Varying a nanobody against a bacterial rhodanese domain

The starting design is a 124-residue nanobody, and modelling cannot say with confidence how it sits on its target, a bacterial rhodanese domain-containing protein. Every structure and binding verdict here is computed rather than measured.

Target sequence: MAHSQRFLDLCNEARKVVKECSCDDVKQWQDEGKQFVLVDVREESEWAASRISGAEYMGRGIIERDLEGKYPALDTCIVLYCGGGYRSALSAEFIQRMGYTDVISMDGGFREWKMKSYPISK

Starting nanobody: QVQLQESGGGLVQPGSSLRLSCAASGFEFDDYWMHWVRQAPGKGPEWVSSIWPNGALTNYATSVKGRFSISRDNPSKTLYLQMNSLRPEDSAVYYCAAEDPRNAKRPPERYDYRGQGTQVTVSS

Structure prediction before any mutation:
């Protein structure tokens, strides 16, 4: 994956101030029936093709506008994922700026989830 | 050894101000989210305020927004809570808590470390 250095720098700064978890963490929490919301922040075309089972869609272009209308409680546990964990770290930072206190970015993203053969929906 | 030691609590009249302090040691304070959490008798813990490791973003519970101000001084490893316009319902033990942003806790757990607390009582 060839990310520009400016993009990597931006994401690494976000990762200093956002909570992260692994794909294994999310899989375990789903298996245990833990209360959290799993949100796909990728593009609509990526979502339409396939997604993590149990996820809902709020792409990076709409999440700041739409999140409070669906999840008005600022302490809702929200896990964001993208393709690899970069875009979701940026989204988590901005959601924290809105006042959400329990936002987590899943490192490894959808790519790692698929590599581990964890459940997906088409 | 990780230590978080709160101070500055006391008995005050409604409308008064207090400033709480939390002295931290034994961990990389500059890398942690810091929080204030309070607990009144017979109630569960209530989140009050949070501040980013670099101090650039602060968040407040609706019940205290506009009256309380969280801050931190990373060189001295100290967290503060300025409490203005205090009300009887603010009476509680106030705890300083630390959360590693890189280590998400299994829901519903959040905090890595918590102090012993300092009592704030707002009464006529």

Residues are numbered sequentially along each chain, without an antibody numbering scheme. Each trial mutates the best binder so far, called the baseline.

Trial 1. Following Pro53→Tyr in the CDR2 loop and Glu99→Asp in CDR3, how does the binder compare with the baseline? Neither original residue has contacts that can be trusted.

Prediction: It binds worse. Its placement remains uncertain, so contacts offer no explanation, and both mutations are dropped.

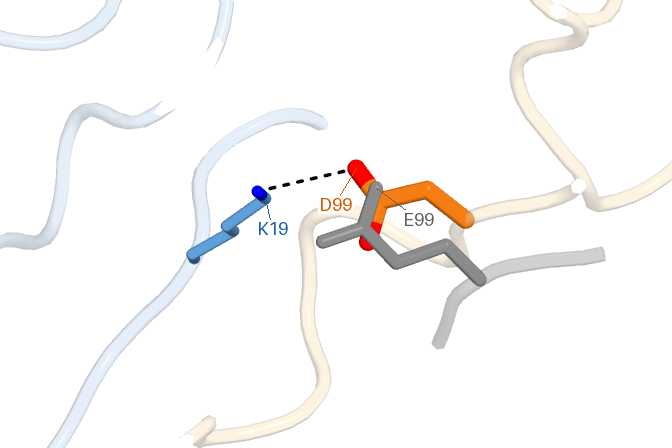
Glu99→Asp with target Lys19, showing the old side chain in gray, the new one in orange and the target in blue. Each close-up shows one of several predicted models, with close polar atoms joined by dashes; some don't hold up in repeat predictions, and the text doesn't count them.

Trial 2. Is Arg106→Pro, in CDR3 of the still unplaced binder, affinity-enhancing, affinity-reducing or affinity-neutral?

Prediction: Affinity-enhancing. The binder now takes a defined position, with Pro106 against Trp29 in a target helix. Proline may stiffen the loop while offering a ring that suits an aromatic neighbour. This becomes the baseline.

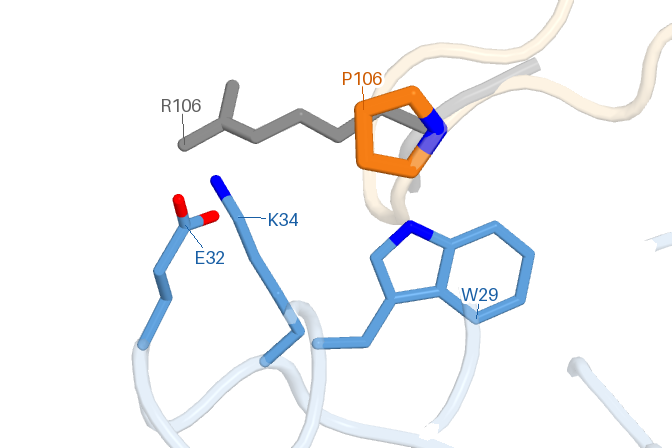
Arg106→Pro with target Trp29, Glu32 and Lys34.

Trial 3. What is the impact of Glu99→Arg and Arg110→Glu in CDR3? Glu99 forms a salt bridge with target Lys19 and lies near target Asp102. Arg110, also near that lysine, touches target Thr101 and Asp102 and hydrogen-bonds to the threonine.

Prediction: Strongly negative, most likely. The binder loses its defined position, and the baseline stands. The swap preserves net charge, which suggests that where each charge sits matters.

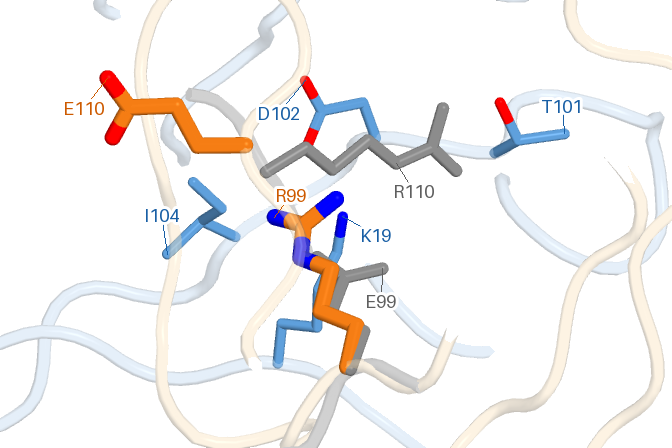
Glu99→Arg and Arg110→Glu, laid onto the baseline pose, with target Lys19, Thr101, Asp102 and Ile104.

Trial 4. How does binding compare after Arg102→Asn and Pro106→Val in CDR3? Arg102 only grazes target Glu20, while Pro106 rests on target Trp29.

Prediction: It binds comparably, so the baseline stays. Asn102 remains peripheral. Val106 reaches target Trp29, Lys34, Phe36 and Cys77, but binder Pro107 lets go of Trp29, Lys34 and Phe36, so gains and losses may cancel.

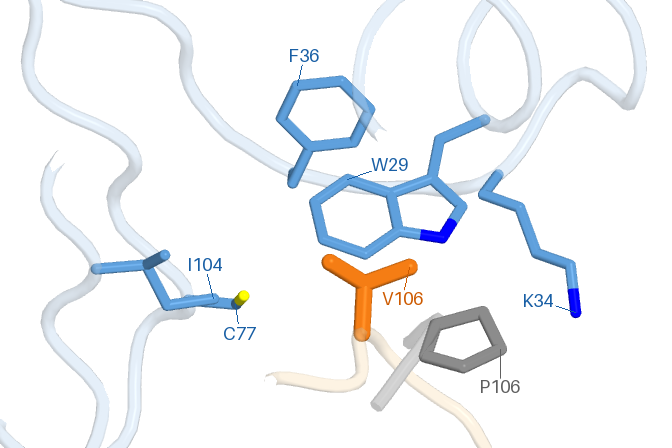
Pro106→Val with target Trp29, Lys34, Phe36, Cys77 and Ile104.

Trial 5. Does Trp52→Glu in CDR2 enhance affinity, reduce it or leave it unchanged? The tryptophan lies against target Val17 and Glu93.

Prediction: Affinity-reducing, and it is not kept. Glu52 finds no lasting contact, and binder Pro107 loses packing, although binder Pro106 and Glu109 pick up target Lys34. An acidic side chain is probably a poor partner for a valine and another glutamate.

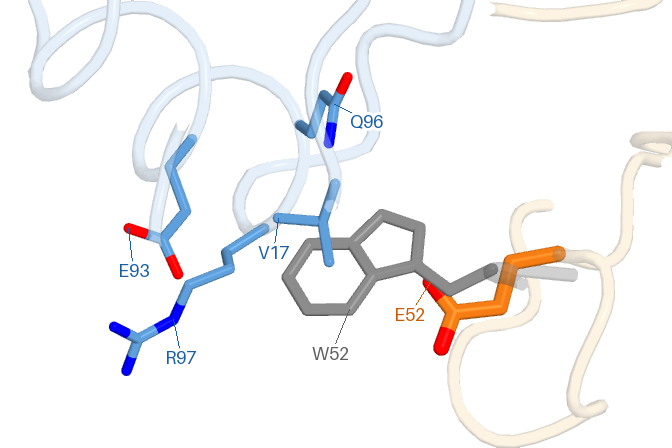
Trp52→Glu with target Val17, Glu93, Gln96 and Arg97.

Trial 6. How would you describe the impact of Ser50→Val in CDR2? The serine just brushes target Thr101.

Prediction: Strongly positive, most likely, and this is the new baseline. Val50 itself makes no consistent target contact. However, binder Trp33 now meets target Val18, Trp52 hydrogen-bonds to the backbone of target Val17, and Leu57 packs against that same valine. Contacts with target Glu93, Gln96 and Arg97 are lost. Val50 may act indirectly, by repositioning its neighbours.

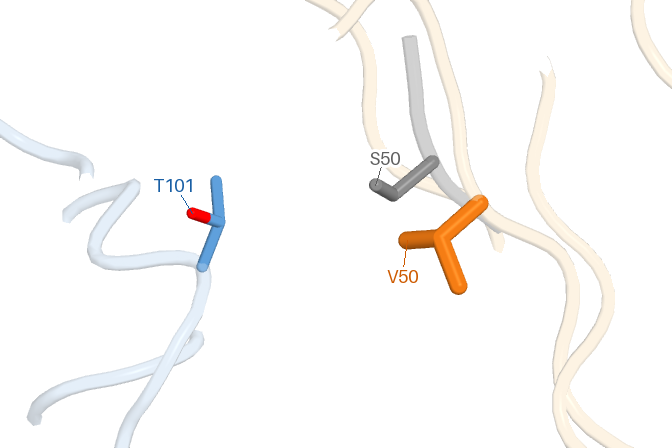
Ser50→Val with target Thr101.

Trial 7. Following Trp52→Ile and Ala56→Ser in CDR2, how does the binder compare? Trp52 has packing and a hydrogen bond with target Val17, while Ala56 has no regular target partner.

Prediction: It binds better, and both mutations carry forward. Ile52 keeps the packing against target Val17, which Ser56 touches lightly and binder Leu57 leaves. Binder Glu99 also no longer sits close to the like charge of target Asp102. A smaller hydrophobic residue seems sufficient at position 52, but neither mutation can take sole credit.

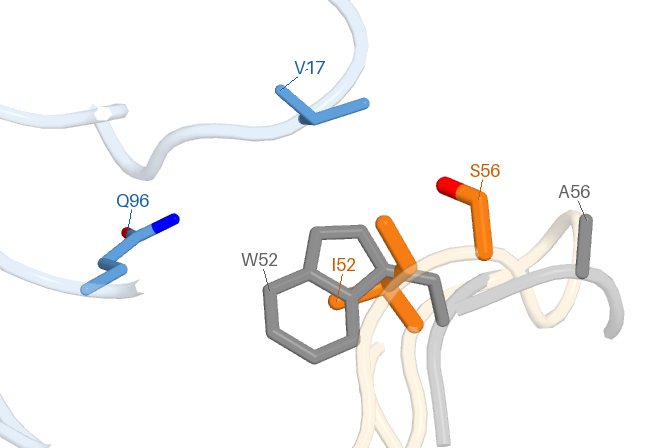
Trp52→Ile and Ala56→Ser with target Val17 and Gln96.

Trial 8. Is Arg110→Tyr enhancing, reducing or neutral for affinity? The arginine now forms a salt bridge with target Asp102 and a hydrogen bond to the backbone of target Thr101.

Prediction: Sharply affinity-reducing, so arginine stays. Tyr110 only skims target Asp102. Losing the charge pair and hydrogen bond probably outweighs a new contact between binder Asn59 and target Thr101.

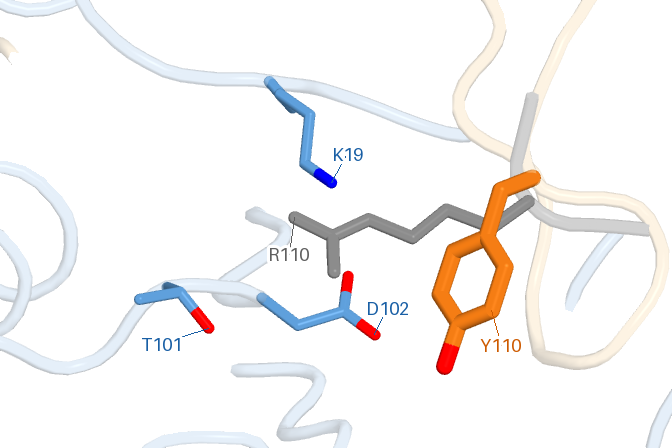
Arg110→Tyr with target Lys19, Thr101 and Asp102.

Trial 9. What effect does Glu99→Tyr have on binding? The glutamate lies against target Lys19 and pairs with its charge.

Prediction: Strongly negative, most likely. No reliable placement emerges, and glutamate stays. The likely cause is that neutral tyrosine cannot replace the salt bridge.

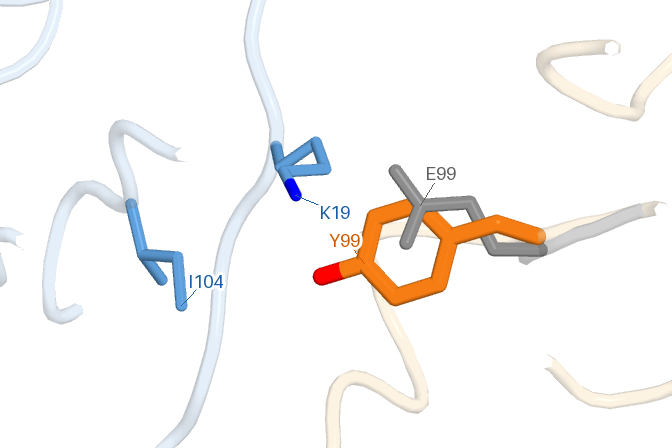
Glu99→Tyr, laid onto the baseline pose, with target Lys19 and Ile104.

Trial 10. How does the binder fare with Glu99→Gly and Arg102→Ser? Glu99 pairs with target Lys19, whereas Arg102 hardly reaches target Glu20.

Prediction: It binds far worse and has no dependable pose, so neither mutation is kept. Their effects cannot be separated, although the tyrosine result makes the missing glutamate the stronger suspect.

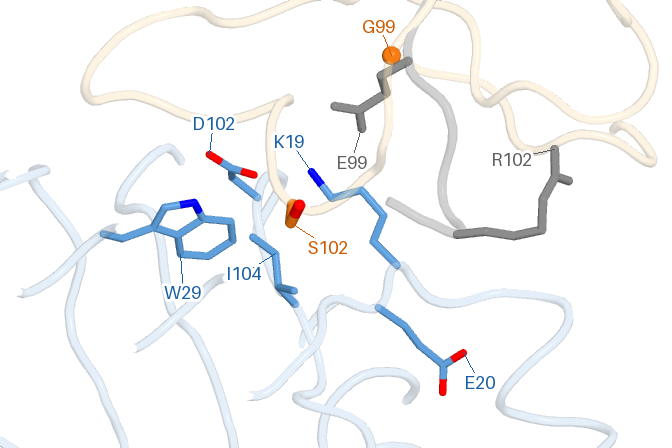
Glu99→Gly and Arg102→Ser, laid onto the baseline pose, with target Lys19, Glu20, Trp29, Asp102 and Ile104.

Trial 11. Does Pro101→Gly in CDR3 raise, lower or preserve affinity? The proline leans on target Lys19 and shares a backbone hydrogen bond with Glu20 in a target strand.

Prediction: Affinity-reducing, and the baseline holds. Gly101 keeps the hydrogen bond but loses the packing, while binder Glu99 comes close to negatively charged target Asp102. A more flexible loop may add to the cost.

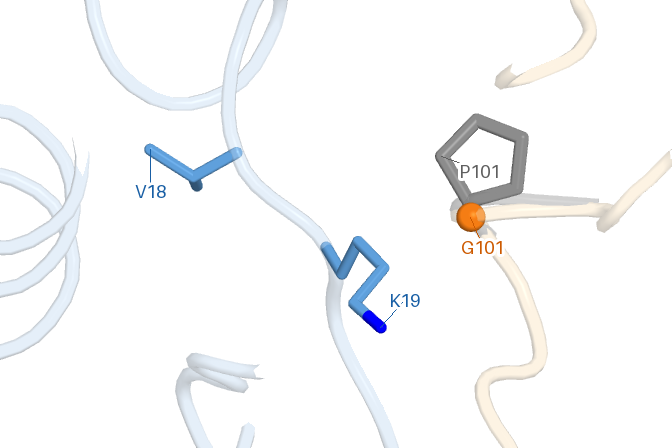
Pro101→Gly with target Val18 and Lys19.

Trial 12. What is the impact of Pro101→Lys, replacing the same proline beside target Lys19 and Glu20?

Prediction: Strongly negative, most likely, so proline stays. Lys101 preserves those contacts and adds a hydrogen bond to the backbone of target Lys16, and packing grows elsewhere. The penalty may come from placing a positive charge beside target Lys19, losing proline's rigidity, or bringing binder Glu99 near target Asp102 again.

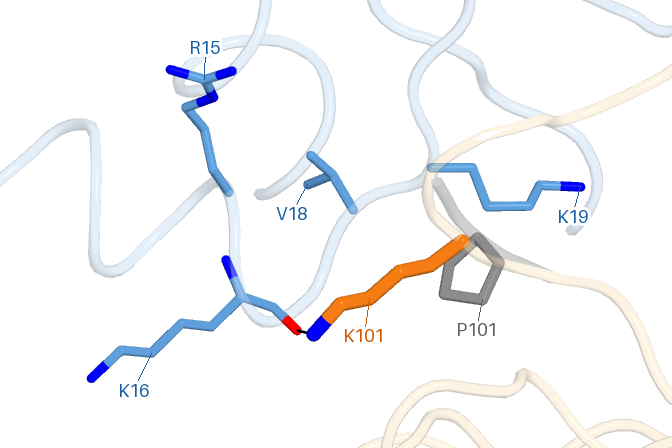
Pro101→Lys with target Arg15, Lys16, Val18 and Lys19.

Trial 13. Following Pro106→Arg, which restores the starting residue, how does binding compare? The proline currently sits against target Trp29 and Lys34.

Prediction: It binds far worse, and the reversal is dropped. Arg106 keeps those partners, reaches target Cys77 and forms a salt bridge with target Asp102. However, it also approaches positive target Lys19, while binder Ala104 loses that lysine and binder Pro107 loses Cys77. Repulsion and a disturbed loop plausibly outweigh the gains.

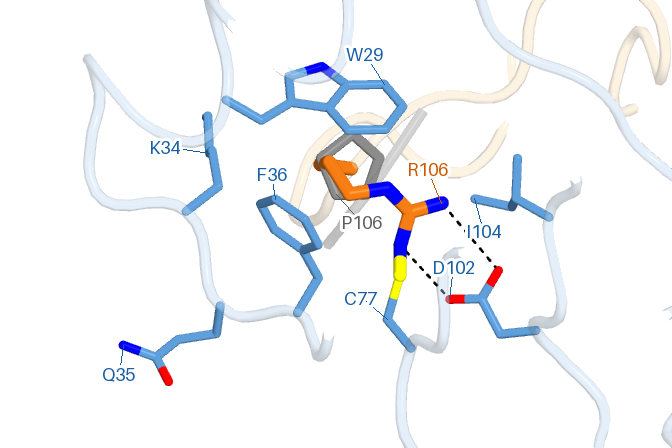
Pro106→Arg with target residues including Trp29, Lys34, Cys77 and Asp102.

Trial 14. Are Arg102→Leu and Pro106→Leu together affinity-enhancing, reducing or neutral? The old residues graze target Glu20 and pack against target Trp29 and Lys34, respectively.

Prediction: Affinity-reducing, so neither carries forward. Leu102 stays marginal and Leu106 adds target Phe36, but binder Arg110 loses its hydrogen bond to target Thr101 and its packing with target Asp102. Either mutation could be shifting the loop.

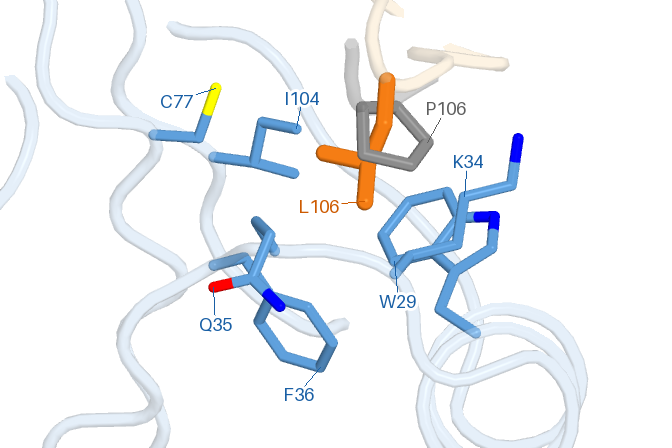
Pro106→Leu with target residues including Trp29, Lys34 and Phe36.

Trial 15. How would you describe the impact of Ala104→Ser in CDR3? The alanine nestles against target Lys19 and Ile104, with a backbone hydrogen bond to target Glu20.

Prediction: Negative, most likely, and alanine stays. Ser104 retains these contacts, but binder Arg110 loses its hydrogen bond to target Thr101. A hydroxyl may be awkward in this snug, partly nonpolar spot.

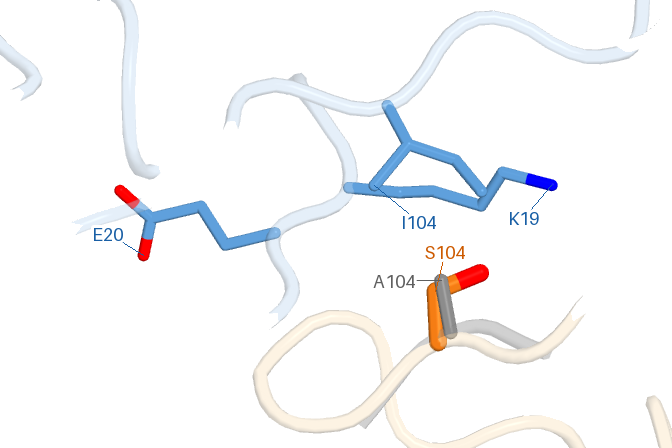
Ala104→Ser with target Lys19, Glu20 and Ile104.

The best design overall comes from trial 7 and carries Ser50→Val, Trp52→Ile, Ala56→Ser and Arg106→Pro. It has a confidently modelled interface and is predicted to bind far better than the start.

Final nanobody: QVQLQESGGGLVQPGSSLRLSCAASGFEFDDYWMHWVRQAPGKGPEWVSVIIPNGSLTNYATSVKGRFSISRDNPSKTLYLQMNSLRPEDSAVYYCAAEDPRNAKPPPERYDYRGQGTQVTVSS

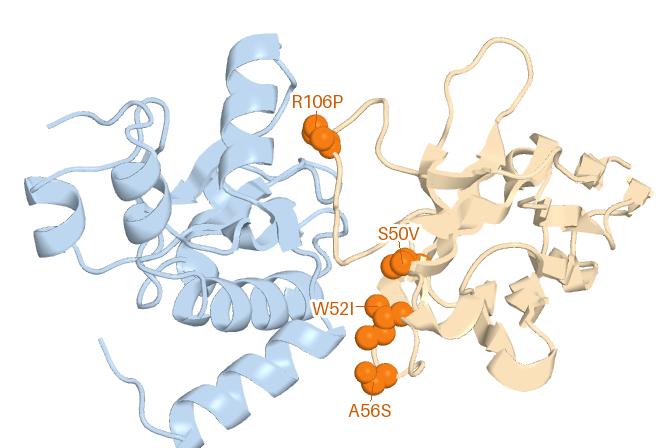
The whole final complex, with the target in pale blue, the binder in pale orange and side chains that differ from the start as orange spheres.

The predictions favor a binder built around target Lys19. Binder Glu99 supplies the opposite charge, while Trp33, Pro101 and Ala104 pack around the lysine, the latter two also bonding to the backbone of target Glu20. Nearby, a positive Arg110 on the binder holds target Thr101 and Asp102. Binder Glu109 pairs with target Lys34, though its contribution is untested.

Elsewhere, they favor compact nonpolar side chains on the binder: proline at 106 against target Trp29, with valine apparently tolerated, and valine at 50 as probable indirect support. Target Val17 suits a hydrophobic residue at binder position 52, best seen as isoleucine alongside Ser56. The binder changes they argue against are replacing Glu99 or Arg110, putting positive charge at 101 or 106, and introducing glycine at 101, glutamate at 52 or serine at 104.